# Fitting a Minibinder to a Histidine Triad Protein

The surface covered on this histidine triad (HIT) protein consists mostly of loops, with a few helix and strand residues alongside. It mixes nonpolar side chains, such as valine, isoleucine and proline, with polar and charged ones. A 93-residue minibinder lies across it, making contact through two helices and the loop between them.

Target sequence: MTSVFTRIVRGEIPAFKLYEDELTLAFLDINPAARGHTLVIAKPELPGLLDLPPELVTATALTTQRVARAIVAALKPDGFNIIQNNGSAAGQVVFHFHIHIIPRWEGDRSVKLWRPGTATADDLRAVADEIIAHL

Starting binder sequence: GEEEEKELRLYLKDAKKSLKKIKASRKGLREFVKKSKDKEAGKEYVREMQLAALKEVYDLLMEIAENPKLREEAEKTAKEVLEEMEVVRKEFA

Predicted structure:
């Protein structure tokens, strides 16, 4: 089934487009968490980060930087978040790779950040070894 | 603690405001659908984005409900979010 983002790329659904090149498209989120909340997509319909070939990882990262720079210049936020969700447990709903750019102002609560936890040094070493074994 | 509760009450207030804004945006989103070349795709897009926004509010409310002092109010609002999700599913079916 063709994703709604592919439909936007094809012009079948309108969008407030900010930037477009051969591989990527940036447009405003229609239910923004903050003024200027933007989505950067890879045009090929791939669900998540682990499905992207290196060329699309590079292209979407560069478009994200370009558009974030323009957002900062235009809206002058105090900061911004870059968020890319992979899987439903991480909050992904549209399974077409997209990066959120969310402008932030001091005192807003537009994005709820994680709660810090604790870990022992032994557990951290064990986890690191497990991950490294798969690189 | 008392400081954690104060912070969660601000998020509860934010969640209620977000629900209200999501509901209010629907009129403009109907116009967005009308401008779509493919009306069914436009409805699907609005439905998916509205449901995603509502799910975010729901998840925040369920996290707030872990605090016993806020549970009843957070769960009441979460029920309203679920009802609104059904409204969205039906309207943009």
């Amino acid at each position: 089934m063709t994703s709604v983002f592919t439909r936007i790329v094809r012009g079948e659904i309108p969008a407030f487009k900010l930037y477009e090149d051969e591989l990527t498209l940036a447009f405003l989120d229609i239910n923004p968490a903050a003024r200027g909340h933007t989505l950067v997509i890879a045009k090929p319909e791939l669900p998540g980060l682990l499905d992207l070939p290196p060329e699309l990882v590079t292209a979407t990262a560069l478009t994200t930087q370009r558009v974030a720079r323009a957002i900062v210049a235009a809206l002058k936020p105090d900061g911004f978040n870059i968020i890319q969700n992979n899987g439903s447990a991480a909050g992904q709903v549209v399974f077409h790779f997209h990066i959120h750019i969310i402008p932030r102002w001091e005192g807003d609560r537009s994005v709820k950040l994680w709660r810090p936890g604790t870990a022992t040094a032994d557990d951290l070493r064990a986890v690191a070894d497990e991950i490294i074994a798969h690189l | 603690g008392e400081e954690e509760e104060k912070e969660l009450r601000l998020y509860l207030k934010d969640a209620k405001k977000s629900l209200k804004k999501i509901k209010a945006s629907r009129k403009g989103l109907r116009e967005f659908v009308k401008k779509s070349k493919d009306k069914e795709a436009g409805k699907e897009y609005v439905r998916e984005m509205q449901l995603a926004a509502l799910k975010e509010v729901y998840d925040l409310l369920m996290e707030i409900a872990e605090n016993p002092k806020l549970r009843e109010e957070a769960e009441k609002t979460a029920k309203e979010v679920l009802e609104e999700m059904e409204v969205v599913r039906k309207e943009f079916a």

Every structure and binding outcome here is computed rather than measured. Each mutant is compared with the parent, meaning the best design up to that point.

## 1. Leu29Gln/Ala53Gln

From what the model says, Leu29Gln/Ala53Gln likely diminishes binding. In the parent, binder Leu29 rests against target Ile30, and binder Ala53 against target Asn31. The mutant cannot be placed reliably on the target. Losing a nonpolar contact or crowding a small site could be responsible, but the two swaps cannot be separated.

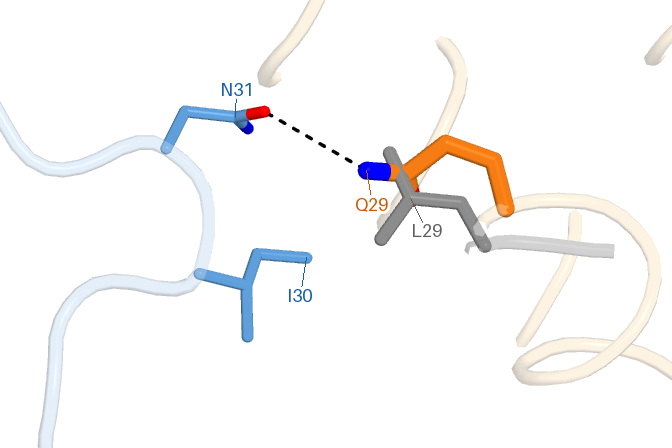
Leu29Gln near target Ile30 and Asn31, with the old side chain gray, the new one orange and target residues blue. Throughout, dashed lines are the polar contacts of just the one model drawn; a bond that most other predictions lack is treated as absent in the text.

## 2. Gly42Val

Mutant Gly42Val gives a predicted loss of affinity. Gly42, in the binder's second helix, grazes target Ile13, whereas valine reaches target Pro14. Although binder Glu66 gains a salt bridge to target Arg115, binder Asp38 loses its backbone hydrogen bond to target Glu12, and binder Ala41 leaves target Arg7. The added bulk may push the nearby binder loop out of place.

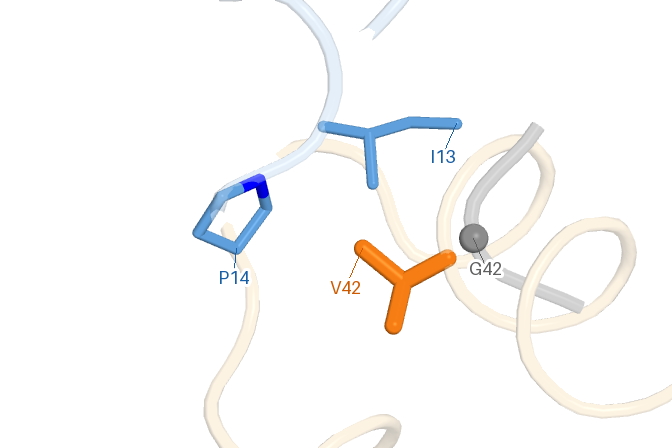
Gly42Val beside target Ile13 and Pro14.

## 3. Phe32Ile

After Phe32Ile, the predicted affinity for the target is higher. Phe32, in the binder's first helix, lies against target Ile13, Pro14 and Ile30, and isoleucine keeps only the last two. Binder Ser25 gains a hydrogen bond to target Asn31, and binder Gln50 trades its backbone hydrogen bond to that residue for a different one. The smaller hydrophobic side chain may let the helices settle better. This mutant becomes the parent.

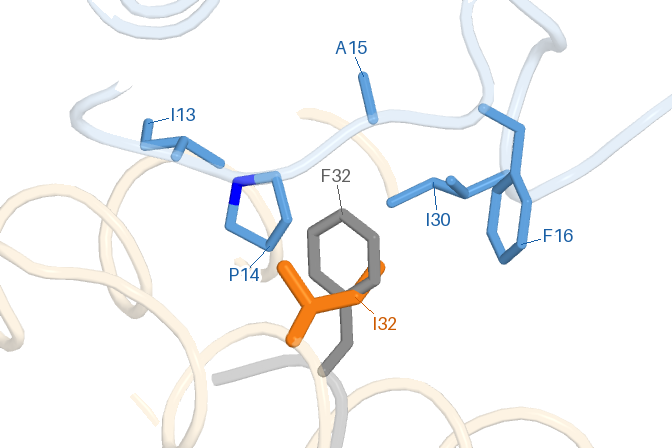
Phe32Ile among target Ile13, Pro14, Ala15, Phe16 and Ile30.

## 4. Tyr11Phe

The model suggests that Tyr11Phe has essentially no effect on binding. Either ring, projecting from the binder's first helix, lies against target Arg109 and Lys112, so the hydroxyl appears dispensable. The parent stays.

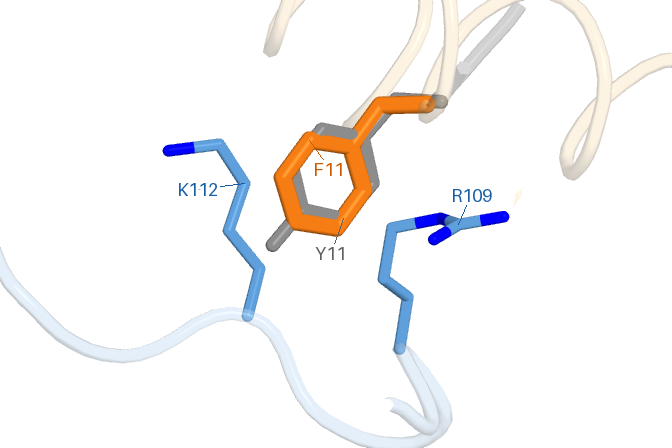
Tyr11Phe beside target Arg109 and Lys112.

## 5. Ser36Asn

Mutant Ser36Asn shows a large predicted loss of affinity. Ser36 sits in the binder's loop, lightly touching target Glu12, Ile13 and Pro14. With asparagine, no dependable bound arrangement emerges. The next two binder residues form backbone hydrogen bonds with target Glu12, and a larger side chain may disturb the shape they need.

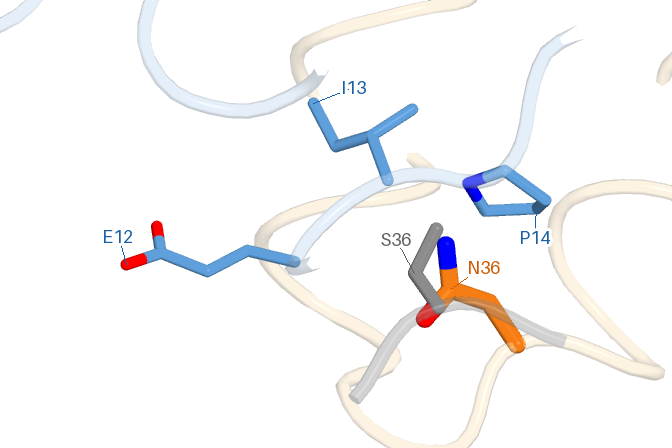
Ser36Asn near target Glu12, Ile13 and Pro14.

## 6. Leu10Glu/Leu29Phe

After Leu10Glu/Leu29Phe, the modelled affinity is lower. In the binder's first helix, Glu10 keeps leucine's contact with target Arg109 and adds a salt bridge, while Phe29 keeps target Ile30 and also reaches Asn31. Binder Ser25 loses its hydrogen bond to that asparagine. The ring may crowd the site, but neither swap is tested alone. Extra contacts need not mean a better fit.

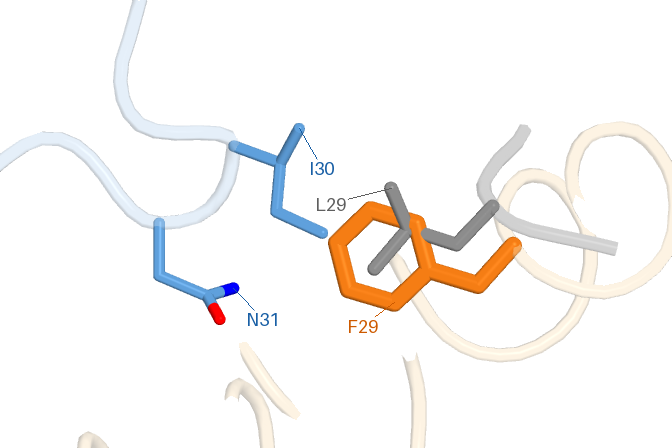
Leu29Phe beside target Ile30 and Asn31.

## 7. Lys35Tyr/Ser36Trp

According to the model, Lys35Tyr/Ser36Trp likely diminishes binding sharply. Binder Lys35, at the end of the first helix, skims target Pro14, and binder Ser36 skims target Glu12 through Pro14. With two aromatic replacements, the binder's placement becomes uncertain. This fits the idea of limited room at position 36, though the tyrosine may contribute.

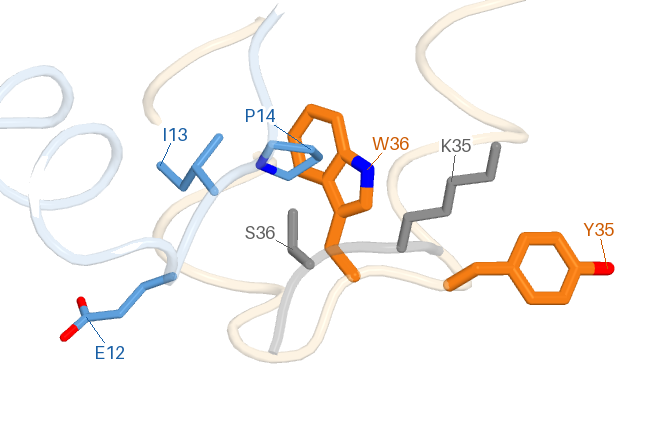
Lys35Tyr/Ser36Trp near target Glu12, Ile13 and Pro14.

## 8. Tyr11Asp

Mutant Tyr11Asp is about level with the parent in predicted affinity. Ring packing against target Arg109 and Lys112 gives way to salt bridges with both. Binder Glu7 also pairs with target Arg109, while binder Glu63 loses its bridge to target Lys112. Charge pairing seems to replace packing at no net profit, and the swap is not kept.

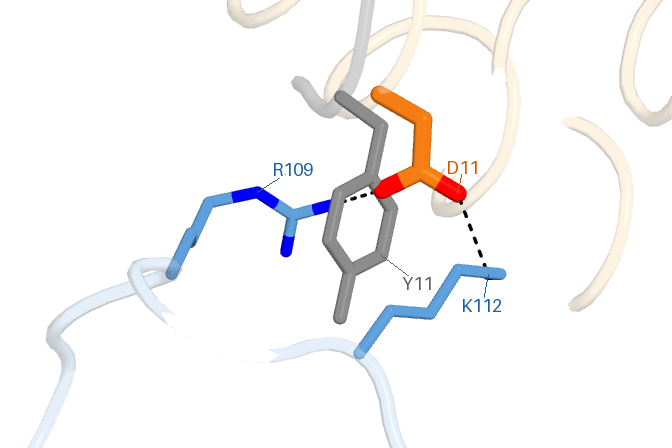
Tyr11Asp beside target Arg109 and Lys112.

## 9. Ile32Gln

After Ile32Gln, the expected affinity is far lower. Binder Ile32 covers target Pro14 and Ile30, but glutamine finds no lasting partner, and binder Gln50 loses its hydrogen bond to target Asn31. A polar amide is probably a poor match for this patch, whose nonpolar side chains cannot replace its hydrogen bonds to water.

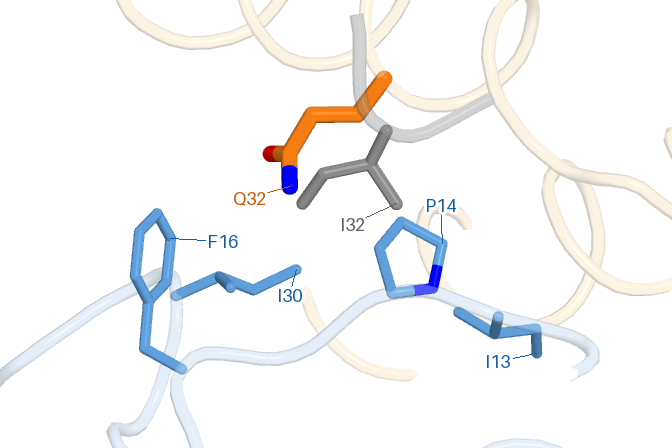
Ile32Gln among target Ile13, Pro14, Phe16 and Ile30.

## 10. Ile22Leu/Glu56Arg

From what the model says, Ile22Leu/Glu56Arg likely enhances binding. In the binder's first helix, Leu22 settles against target Asn31, which isoleucine only brushes. In the second, Arg56 just reaches target Asn85 and Gly91, whereas glutamate has no stable partner. Binder Ser25 loses its hydrogen bond to target Asn31, and binder Glu63 its packing against target Lys112. Leucine's different branching or arginine's reach could explain the gain, so neither takes sole credit. Both swaps enter the parent.

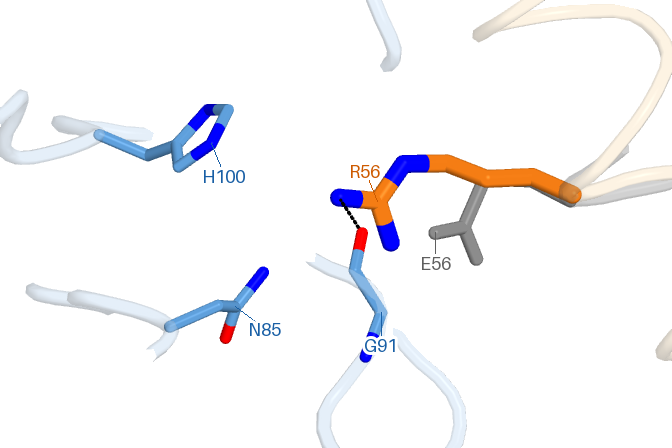
Glu56Arg near target Asn85, Gly91 and His100.

## 11. Glu48Ile

Mutant Glu48Ile brings a predicted gain in affinity. Glu48, in the binder's second helix, leans on target Val4, while isoleucine lightly touches target Val4, Val93 and Val94. Such slight contacts explain little by themselves, and the benefit may come from removing a charge from nonpolar surroundings. This mutant becomes the parent.

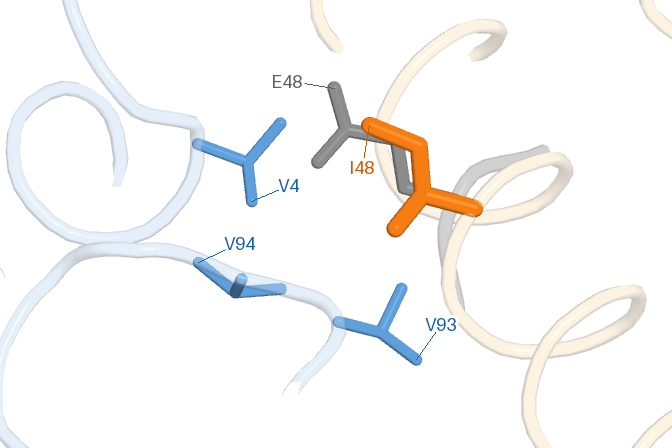
Glu48Ile among target Val4, Val93 and Val94.

## 12. Ser25Ala

After Ser25Ala, the computed affinity is about the same. Both side chains, on the binder's first helix, only graze target Asn31. The serine's hydrogen bond is already absent in this parent, so there is presumably little to lose. Serine stays.

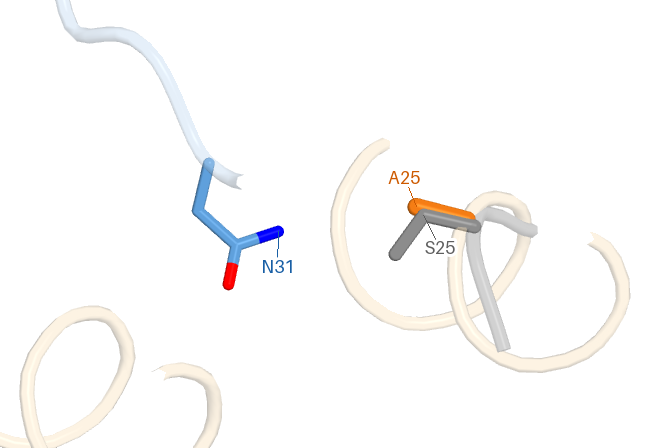
Ser25Ala beside target Asn31.

## 13. Gly28Phe

The model indicates that Gly28Phe likely leaves binding unchanged. Binder Gly28 makes no consistent contact, while phenylalanine extends from the first helix onto target Phe16 and Ile30. Binder Glu63 gains a salt bridge to target Arg115, but binder Gln50 loses its hydrogen bond to target Asn31. These changes may cancel, and the parent stands.

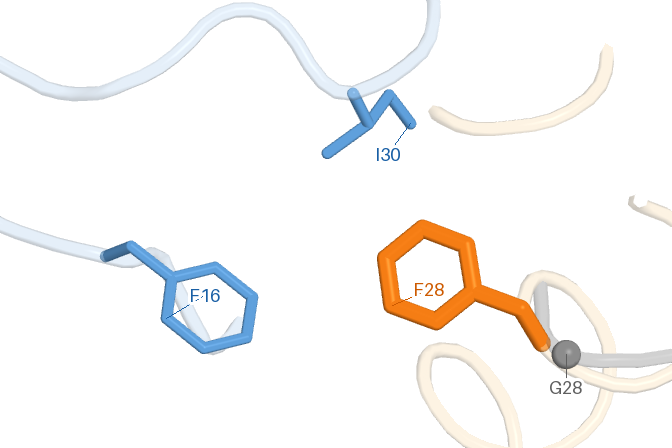
Gly28Phe beside target Phe16 and Ile30.

## 14. Asp14Pro

Mutant Asp14Pro roughly matches the parent's predicted affinity. Proline keeps aspartate's packing against target Arg109 but loses the salt bridge, while binder Glu4 and Glu63 gain bridges to target Arg115. Proline usually strains a helix, so its tolerance in the binder's first helix should not be generalized. The swap is not kept.

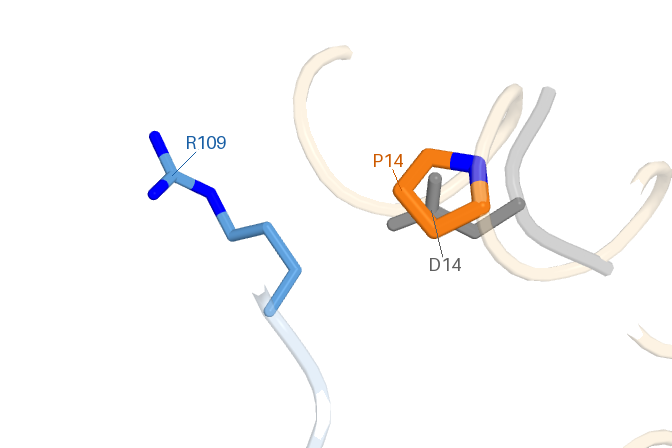
Asp14Pro beside target Arg109.

## 15. Ile32Phe

After Ile32Phe, the predicted affinity is lower. The restored ring meets target Ile13 and Pro14 but gives up isoleucine's contact with target Ile30. Binder Leu22 also leaves target Asn31, and binder Leu29 leaves target Ile30, suggesting that the ring displaces the first helix. Isoleucine, now preferred in two backgrounds, stays.

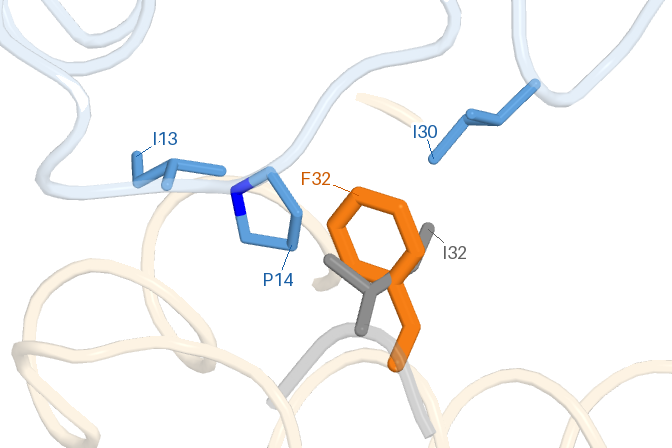
Ile32Phe among target Ile13, Pro14 and Ile30.

## 16. Gln50Thr

By the model's account, Gln50Thr likely has no real effect on binding. Threonine, on the binder's second helix, preserves the hydrogen bond to target Asn31. Binder Met49 gains contact with target Phe5 while binder Leu29 loses target Ile30, apparently an even trade. The parent is retained.

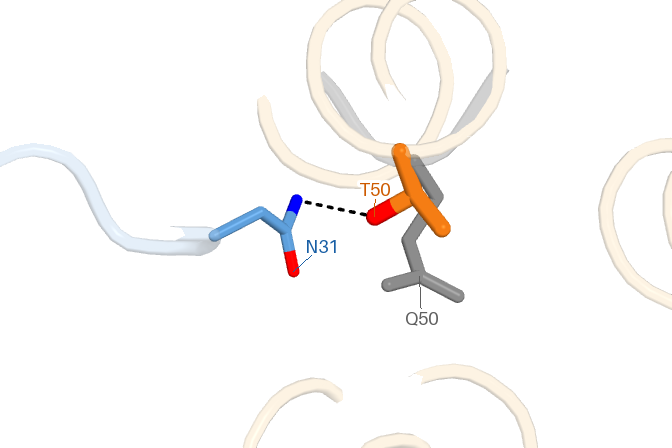
Gln50Thr beside target Asn31.

## The resulting design

The best design is mutant 11, which carries Ile22Leu/Phe32Ile/Glu48Ile/Glu56Arg. Its predicted binding is far better than that of the start, and its interface is modelled with confidence.

Final binder sequence: GEEEEKELRLYLKDAKKSLKKLKASRKGLREIVKKSKDKEAGKEYVRIMQLAALKRVYDLLMEIAENPKLREEAEKTAKEVLEEMEVVRKEFA

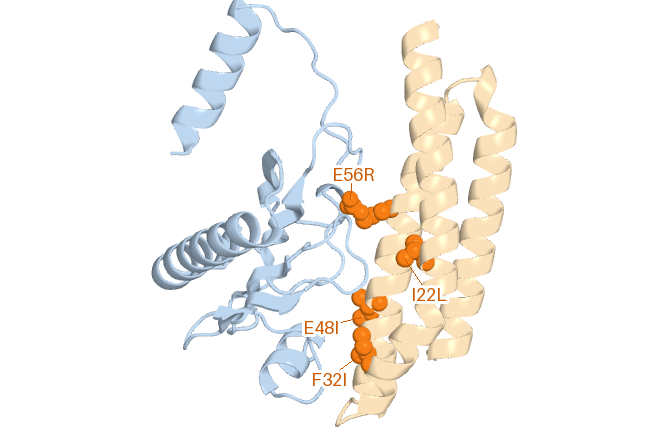
The whole final complex, with the target pale blue, the binder pale orange and side chains that differ from the start as orange spheres.

## What this target wants

The predictions favor nonpolar cover for the target's nonpolar patches. Binder Ile32 lies over target Pro14 and Ile30, and does better there than phenylalanine and far better than glutamine. Binder Leu29, Tyr45 and Met49 also meet target Ile30, though the last two are never varied. Beside the target's valines, binder position 48 prefers isoleucine to glutamate.

Around target Asn31, the favored binder places Leu22, a small Ala53 and a hydrogen-bonding glutamine or threonine at position 50. Binder Leu22 and Arg56 are supported only as a pair. Near target Arg109 and Lys112 the choice is freer: binder position 11 accepts an aromatic or an acidic side chain, and added salt bridges bring no clear predicted gain.

Finally, the predictions favor keeping binder Ser36 and Gly42 small, probably to preserve the backbone hydrogen bonds from binder Lys37 and Asp38 to target Glu12. They argue against bulk at those two small positions, a polar amide at binder position 32, and the paired swaps that replace binder Leu29.